Researcher: The target is a glyoxalase-like domain-containing protein from Pseudomonadota, possibly a single domain of it, and the binder is a nanobody.

Target sequence: MEIDHIFICVNDDGRGADALKALGLVEGTPNVHPGQGTANRRFFFRNSFIELLHLTDESEAQSQLTAPTRLFDRLKCADGIAAPFGVCFRPSTVGEKPIFPVWEYRPVYLPTALKVEVGYAPISEPMWFFLSFAKRPDEAPIERAQPFEHSTGFREITSVRVTTPNSQAFSTPGNCANQLKGFEIVHGDEHLVVLEIDHGASGQTQDFRPGFPMVMNW

Starting nanobody: DVQLVESGGGLVQPGGSLRLSCAASGFTVSDRFMGWFRQAPGKEREFIGAISADDGIPYYAVSEKGRFTISRDNSKNTLYLQMNSLRPEDTAVYYCAAMEREHSSHGFDLRNYWGQGTLVTVSS

Predicted structure:
């Protein structure tokens, strides 16, 4: 099991995506999630991508189908308790299954044969989920390929660290994720995602706060 | 070979109505999630609404609720967009899109199958 992508909930009229473009990242195509009430802007690397997720329809996000994901709470994040993040995993080997207990989420925008497998965790942790059909961006067919080459020379997200202000013991998915190479969740002062690009070999950093809760090291 | 051909665009006065058609070939319109998008000059492509493959339930962008209706005719293999109470800000190229039957990415990707578009101009 390996990291497929990270989503970060934003309500910033695209300013976060504009900041990533100003850094030198090429933007991929956005997705629309009808029935879920969300849409995104995406930035790809060879192995994974960053998703800036935003609300498009509050009724859909609070619908009986979508409400169990608690995406609406994360997207609103009004009290600072809800983690504004999701961590998506994919198979490392053909037929690999999630290494934590899951429930099935079947959003209307996916074909009926496909599902999102969601871990059980408190709202103060990221949404932990697994996509059995997901693959690396650099393995996409040419007609579906996303731009993962940037003027900065960035290649791969080599580590992800998530900070939560919750002092409680981590959930089963959180503990499982902590066993993966290149991922950790830790306690800290605030919700934050720290990405390491290309092993941090250039010794550079960009802090995107207060715009959105991400730091990128390369 | 999947193809989508939009038609029905043209010049209309404010307050008028148009029905756009999207003729599909190479697949059955009820087998795929399909949607309508538009792109005004100098702007990004904007989602209008979509229709589910399985149950045929339409989903609309909040800004367009009440004025636009998405439907399909399976016997003609055609998707429709009924637009009422048109305004000058509705002036755009309108695109039909179909989701790939098998999906290897993470949602409804705007790079799916697209028609070439049909121009709608709303002008007094």
């Amino acid at each position: 099991m390996e990291i497929d992508h990270i989503f970060i909930c934003v309500n910033d009229d695209g300013r976060g995506a504009d900041a990533l473009k100003a850094l030198g990242l090429v933007e991929g195509t956005p997705n629309v999630h009808p029935g879920q009430g969300t849409a995104n802007r995406r930035f790809f690397f060879r192995n994974s991508f960053i998703e800036l997720l935003h609300l498009t329809d509050e009724s859909e996000a609070q619908s009986q189908l979508t409400a169990p994901t608690r995406l609406f709470d994360r997207l609103k994040c009004a009290d600072g308790i809800a983690a504004p993040f999701g961590v998506c995993f994919r198979p490392s080997t053909v037929g690999e299954k999630p290494i934590f207990p899951v429930w099935e989420y079947r959003p209307v925008y996916l074909p009926t044969a496909l599902k999102v497998e969601v871990g059980y965790a408190p709202i103060s942790e990221p949404m932990w989920f697994f996509l059995s059909f997901a693959k690396r961006p650099d393995e996409a067919p040419i007609e579906r390929a996303q731009p993962f080459e940037h003027s900065t020379g960035f290649r791969e997200i080599t580590s992800v660290r998530v900070t939560t202000p919750n002092s409680q013991a981590f959930s089963t998915p959180g503990n499982c994720a902590n066993q993966l190479k290149g991922f950790e969740i830790v306690h800290g002062d605030e919700h934050l995602v720290v990405l390491e690009i290309d092993h941090g070999a250039s010794g550079q950093t960009q802090d995107f706060r207060p715009g959105f809760p991400m730091v990128m090291n390369w | 070979d999947v193809q989508l051909v939009e038609s029905g665009g043209g010049l209309v006065q404010p307050g008028g109505s148009l029905r756009l058609s999207c003729a599909a070939s190479g697949f059955t319109v009820s087998d795929r999630f399909m949607g309508w998008f538009r792109q005004a000059p100098g702007k990004e492509r904007e989602f209008i609404g979509a229709i589910s493959a399985d149950d045929g339930i339409p989903y609309y962008a909040v800004s367009e609720k009440g004025r636009f209706t998405i439907s399909r005719d399976n016997s003609k293999n055609t998707l429709y967009l009924q637009m009422n109470s048109l305004r000058p800000e509705d002036t755009a190229v309108y695109y039909c899109a179909a989701m790939e039957r098998e999906h290897s990415s993470h949602g409804f990707d705007l790079r799916n199958y697209w028609g070439q578009g049909t121009l709608v101009t709303v002008s007094s």

Where is the site?

Modeller: Mostly on target loops, around Thr29 to Gly35, Val108 to Thr112 and Phe133 to Gln146, with Arg42 and Phe44 on a strand. Numbering runs sequentially along each chain and follows no antibody scheme. Every structure and binding effect here is computed, not measured. Each mutant is compared with its parent, the best design so far.

Researcher: What does Y59F do in the binder's CDR2?

Modeller: Predicted affinity falls. The change removes a hydroxyl and keeps the ring. Neither design has a reliable pose on the target, so contacts cannot explain the result.

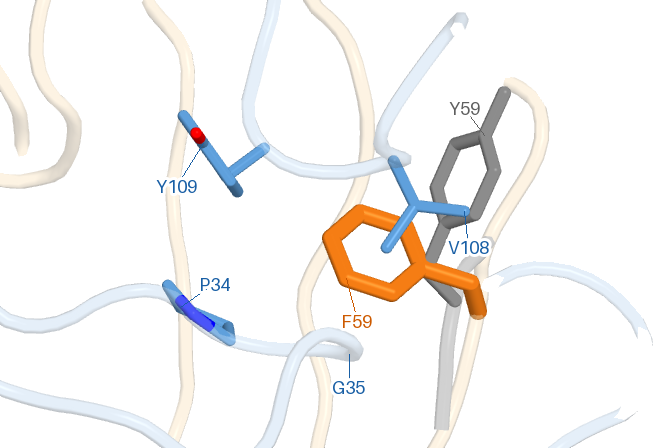
Y59F near target Pro34, Gly35, Val108 and Tyr109, with the old binder overlaid on the new pose, the old side chain gray, the new one orange and target residues blue. Throughout, dashed lines are the polar contacts of just the one model drawn; the text follows the consensus of the predictions, so the two can differ.

Researcher: And F33T in CDR1, D54E in CDR2, and D109Y and L110E in CDR3, all together?

Modeller: That mutant ranks lower. Two hydrophobic side chains become polar or charged, one acid lengthens and another becomes aromatic. Its placement is uncertain, and no single change can be blamed.

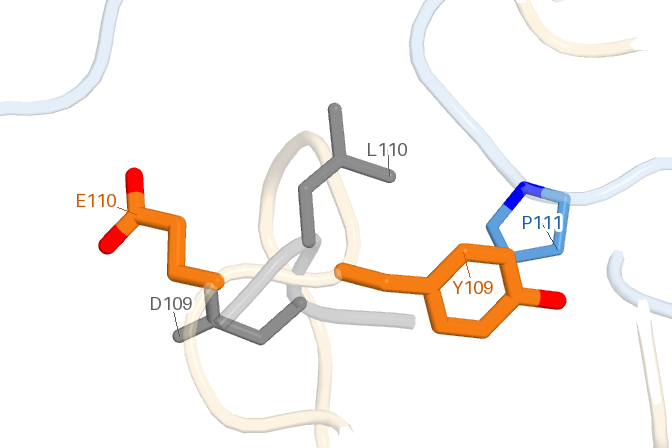
D109Y and L110E near target Pro111, with the old binder overlaid on the new pose.

Researcher: How about H106Y, G107A, D109E and R111I, all in CDR3?

Modeller: The set is predicted to be deleterious. It enlarges a ring, replaces a flexible glycine, lengthens an acid and removes a positive charge. Without a dependable pose, the cause stays open.

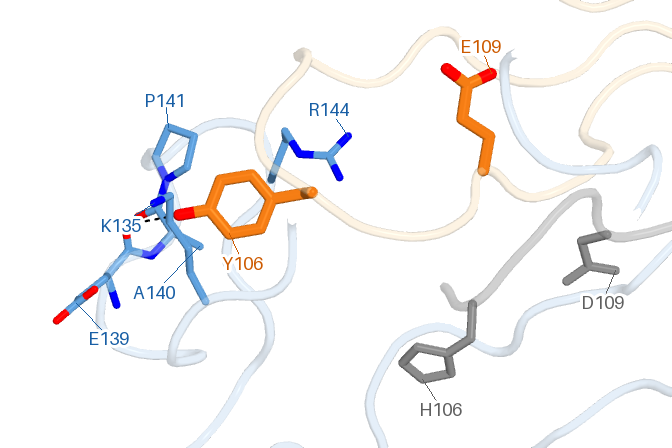
H106Y and D109E near target Lys135, Ala140, Pro141 and Arg144, with the old binder overlaid on the new pose.

Researcher: What if F33Y comes with the CDR3 changes E100A, S104R and R111G?

Modeller: That is expected to reduce affinity, so the starting design remains the parent. The CDR1 ring gains a hydroxyl, while CDR3 loses an acid and has an arginine relocated. Again, there are no trustworthy contacts to interpret.

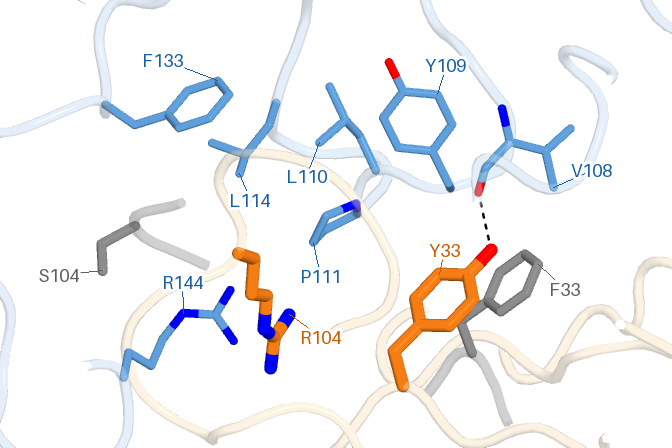
F33Y and S104R with target Tyr109, Pro111, Phe133 and Arg144.

Researcher: What does H106A do alone?

Modeller: Predicted affinity rises sharply, and this mutant becomes the parent. The nanobody now has a well-defined pose, in which its Ala106 rests against target Leu131 and hydrogen-bonds through its backbone to target His33. A backbone bond needs no particular side chain, so the likely advantage is that a methyl group lets CDR3 settle where the bulkier imidazole does not fit.

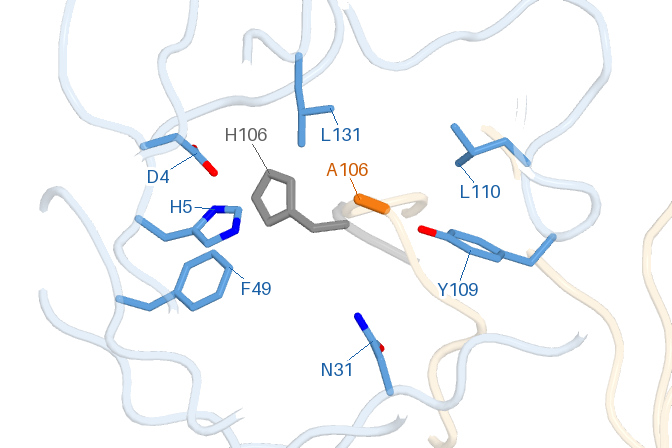
H106A with target Asn31, Tyr109, Leu110 and Leu131.

Researcher: And E100D, in the same loop?

Modeller: It is predicted to be neutral, and the parent keeps Glu100. That glutamate has no persistent target contact in this pose, whereas the shorter Asp100 lies against target Arg144 and forms a salt bridge with it. Binder Arg111 also reaches that arginine. Perhaps the cost of stripping water from the charges offsets their attraction.

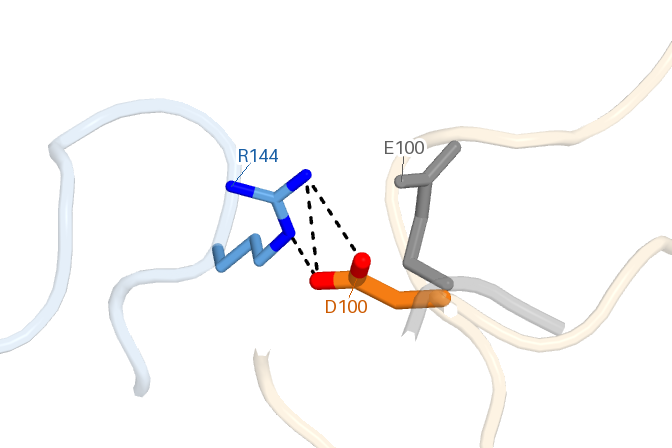
E100D beside target Arg144.

Researcher: How does Y59R fare with R101S, A106G and F108P in CDR3?

Modeller: It ranks far lower, and the pose becomes uncertain. In the parent, binder Tyr59 lies against target Pro34, Gly35 and Val108, while binder Arg101 only grazes target Pro111 and Leu114. Binder Phe108 contacts target Val32 and Pro34 and shares a backbone-to-backbone hydrogen bond with Val32.

Proline lacks an amide hydrogen and restricts the backbone, glycine removes the methyl near target Leu131, and arginine brings charge to a nonpolar patch. Any of these could contribute.

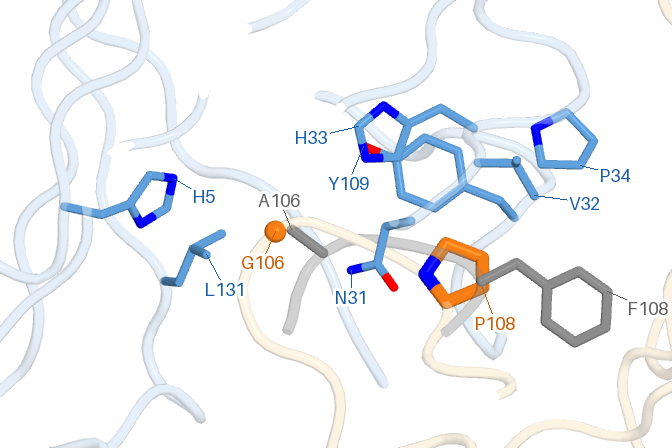
F108P and A106G with target Val32, His33, Pro34 and Leu131.

Researcher: What about F33L together with M99Q, L110I and R111N in CDR3?

Modeller: They are expected to enhance affinity greatly, and all four carry forward. Binder Leu33 keeps the phenylalanine's contacts with target Pro34 and Tyr109 but loses Val108. Binder Gln99 trades methionine's packing against target Tyr109 and Pro111 for a hydrogen bond to the Tyr109 backbone, which suits its amide.

Where binder Leu110 touches target Pro30, Ile110 instead bonds through its backbone to target Asn31. Binder Arg111 contacts target Thr29 and bonds to the Ala145 backbone, whereas Asn111 only brushes target Thr29, Pro30 and Asn31.

The pose also shifts. Binder His103 meets target Phe133, binder Ser104 meets target Arg144, and the backbone bond of binder Ala106 moves from target His33 to Arg42. Binder Phe108 lets go of target Val32. No single change can take the credit.

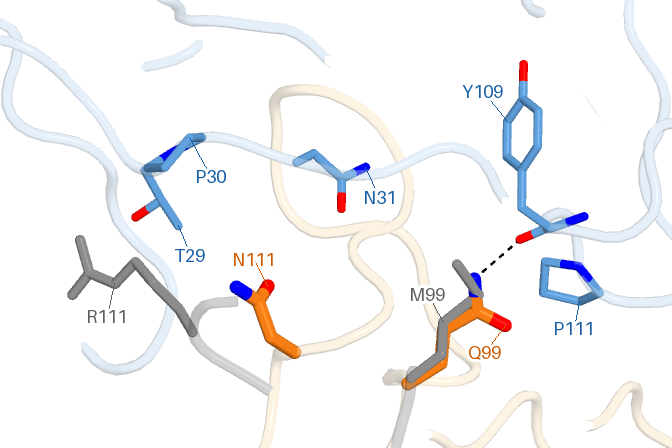
R111N and M99Q near target Thr29, Asn31, Tyr109 and Pro111, with the old binder overlaid on the new pose.

Researcher: What happens with S52N in CDR2?

Modeller: Predicted affinity falls steeply, so Ser52 stays. Both side chains merely skim target Val108, which explains little. Farther away, binder Ser104 loses target Arg144, and binder Phe108 loses target Leu114 and Phe133. The larger asparagine may disturb the seating of CDR3 indirectly.

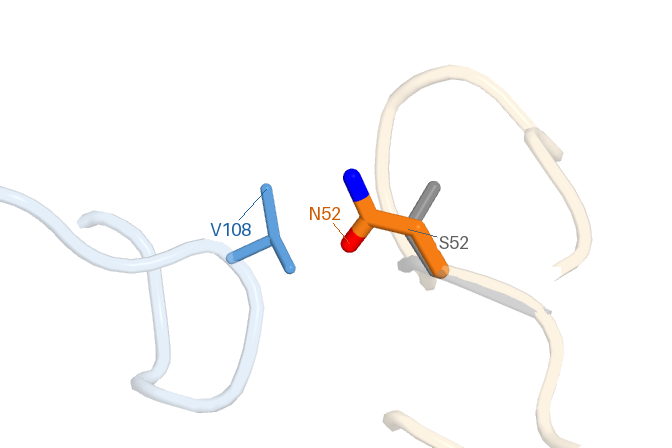
S52N beside target Val108.

Researcher: And L33V in CDR1?

Modeller: It is predicted to be strongly deleterious. The parent's Leu33 sits against target Pro34 and Tyr109, but with valine the nanobody cannot be placed reliably. Valine is shorter and branches nearer the backbone, so either reach or shape could matter.

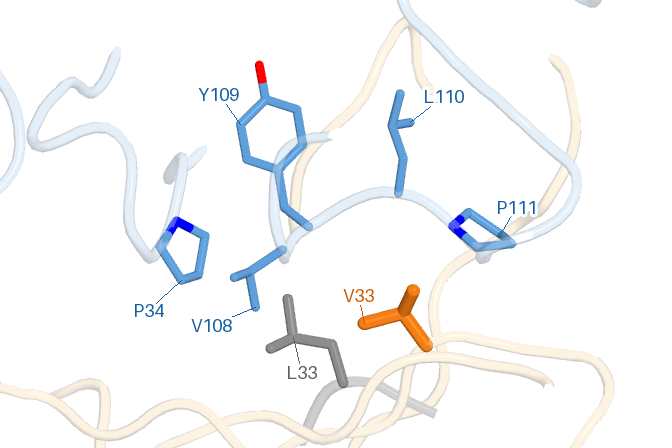
L33V with target Pro34, Val108 and Tyr109.

Researcher: How does L33I compare with the parent?

Modeller: It also ranks far lower and loses the defined pose, so Leu33 is retained. Isoleucine matches leucine in size and is similarly hydrophobic, but it branches at the beta carbon like valine. This suggests that shape is what matters beside target Pro34 and Tyr109.

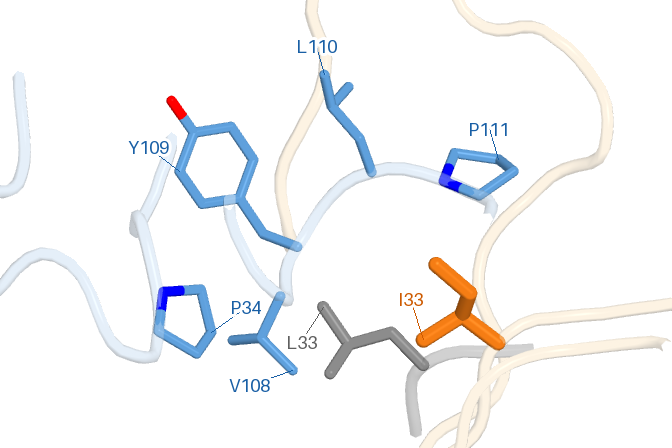
L33I with target Pro34, Val108 and Tyr109.

Researcher: What does F108L do in CDR3?

Modeller: Predicted affinity falls, and the parent stands. Binder Leu108 keeps the backbone hydrogen bond to target Asn31 but loses the ring's contacts with target Leu110, Pro111, Leu114 and Phe133. Leucine is probably too small to span that hydrophobic patch.

Binder Gln99 gains contact with target Pro111, but binder Ser104 and Ala106 part from target Arg144 and Phe44, respectively, and binder Asp109 loses its hydrogen bond to target Asn31.

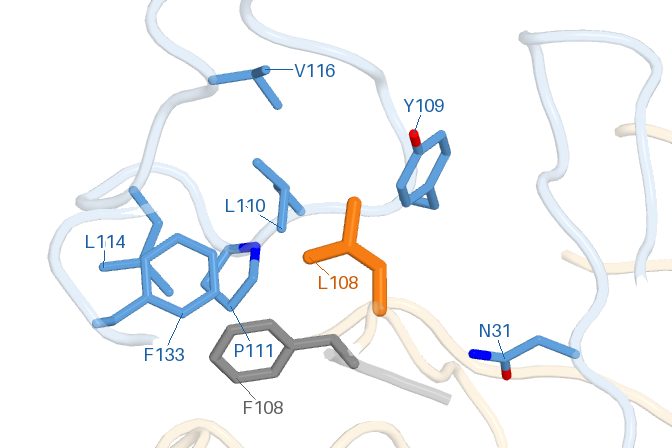
F108L with target Asn31, Leu110, Pro111, Leu114 and Phe133.

Researcher: And N111F, farther along that loop?

Modeller: It is predicted to be highly beneficial and gives the new parent. Binder Asn111 makes only glancing contact with target Thr29 to Asn31, whereas Phe111 lies against target Val32. The pose shifts, and Phe37 of the nanobody framework joins it there. Covering a nonpolar valine with aromatic rings plausibly explains the gain.

Binder Gln99 also reaches target Pro111, and binder Ala106 meets target Lys135 while giving up its bond to Arg42. Binder His103 and Ser104 lose target Phe133 and Arg144, so those contacts appear dispensable.

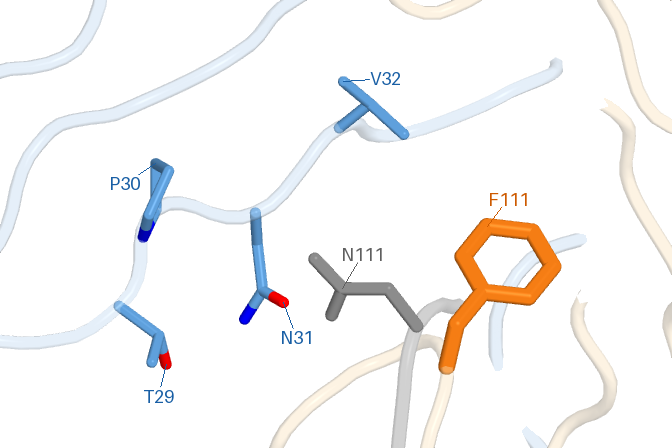
N111F with target Thr29, Pro30, Asn31 and Val32.

Researcher: What about Y113R in CDR3?

Modeller: Predicted affinity is essentially unchanged, so Tyr113 stays. The tyrosine hydrogen-bonds to target Arg144, while Arg113 finds no lasting target partner. Binder Ala106 and Asn112 lose target Lys135 and Arg144, respectively, but binder Phe111 gains target Pro34, which may compensate.

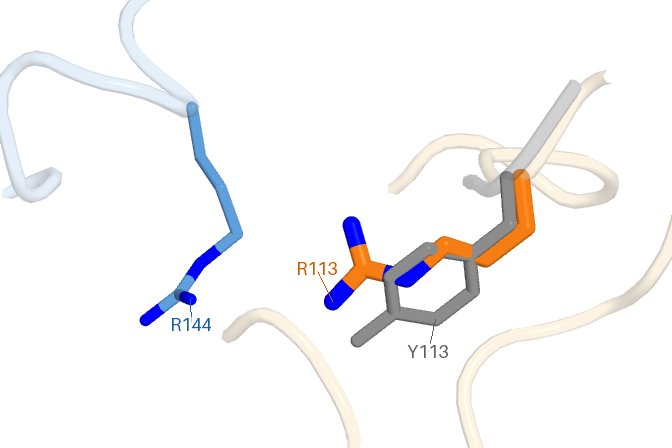
Y113R beside target Arg144.

Researcher: Which design ranks highest overall?

Modeller: The one carrying F33L, M99Q, H106A, L110I and R111F relative to the start. It ranks far above the starting nanobody, and its interface is predicted with confidence.

Its sequence: DVQLVESGGGLVQPGGSLRLSCAASGFTVSDRLMGWFRQAPGKEREFIGAISADDGIPYYAVSEKGRFTISRDNSKNTLYLQMNSLRPEDTAVYYCAAQEREHSSAGFDIFNYWGQGTLVTVSS

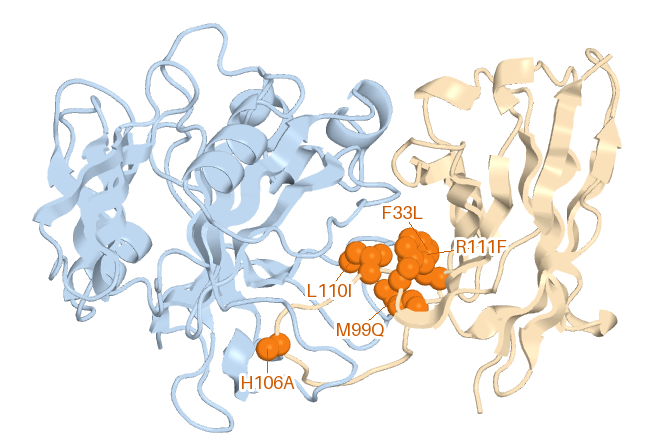
The whole final complex, with the target pale blue, the binder pale orange and side chains that differ from the start as orange spheres.

Researcher: So what does this target want from a binder?

Modeller: The predictions favor nonpolar side chains fitted to its loops: binder Leu33 against target Tyr109, binder Phe108 against target Leu110 and Pro111, and binder Phe111, with framework Phe37 and Phe47, around target Val32. They also prefer tyrosine at binder position 59, over target Pro34, Gly35 and Val108, and small residues at binder positions 52 and 106, here serine and alanine.

Polar contacts complete the modelled interface, though their individual worth is less clear. The backbones of binder Phe108 and Ile110 bond to target Asn31, binder Gln99 bonds to the target Tyr109 backbone, and binder Asp109 and Glu100 pair with target Arg42 and Arg144, respectively. Binder positions 100 and 113 each tolerate the one single change tried.

In the binder, the predictions argue against beta branching at 33, asparagine at 52, histidine at 106 and losing the aromatic ring at 108.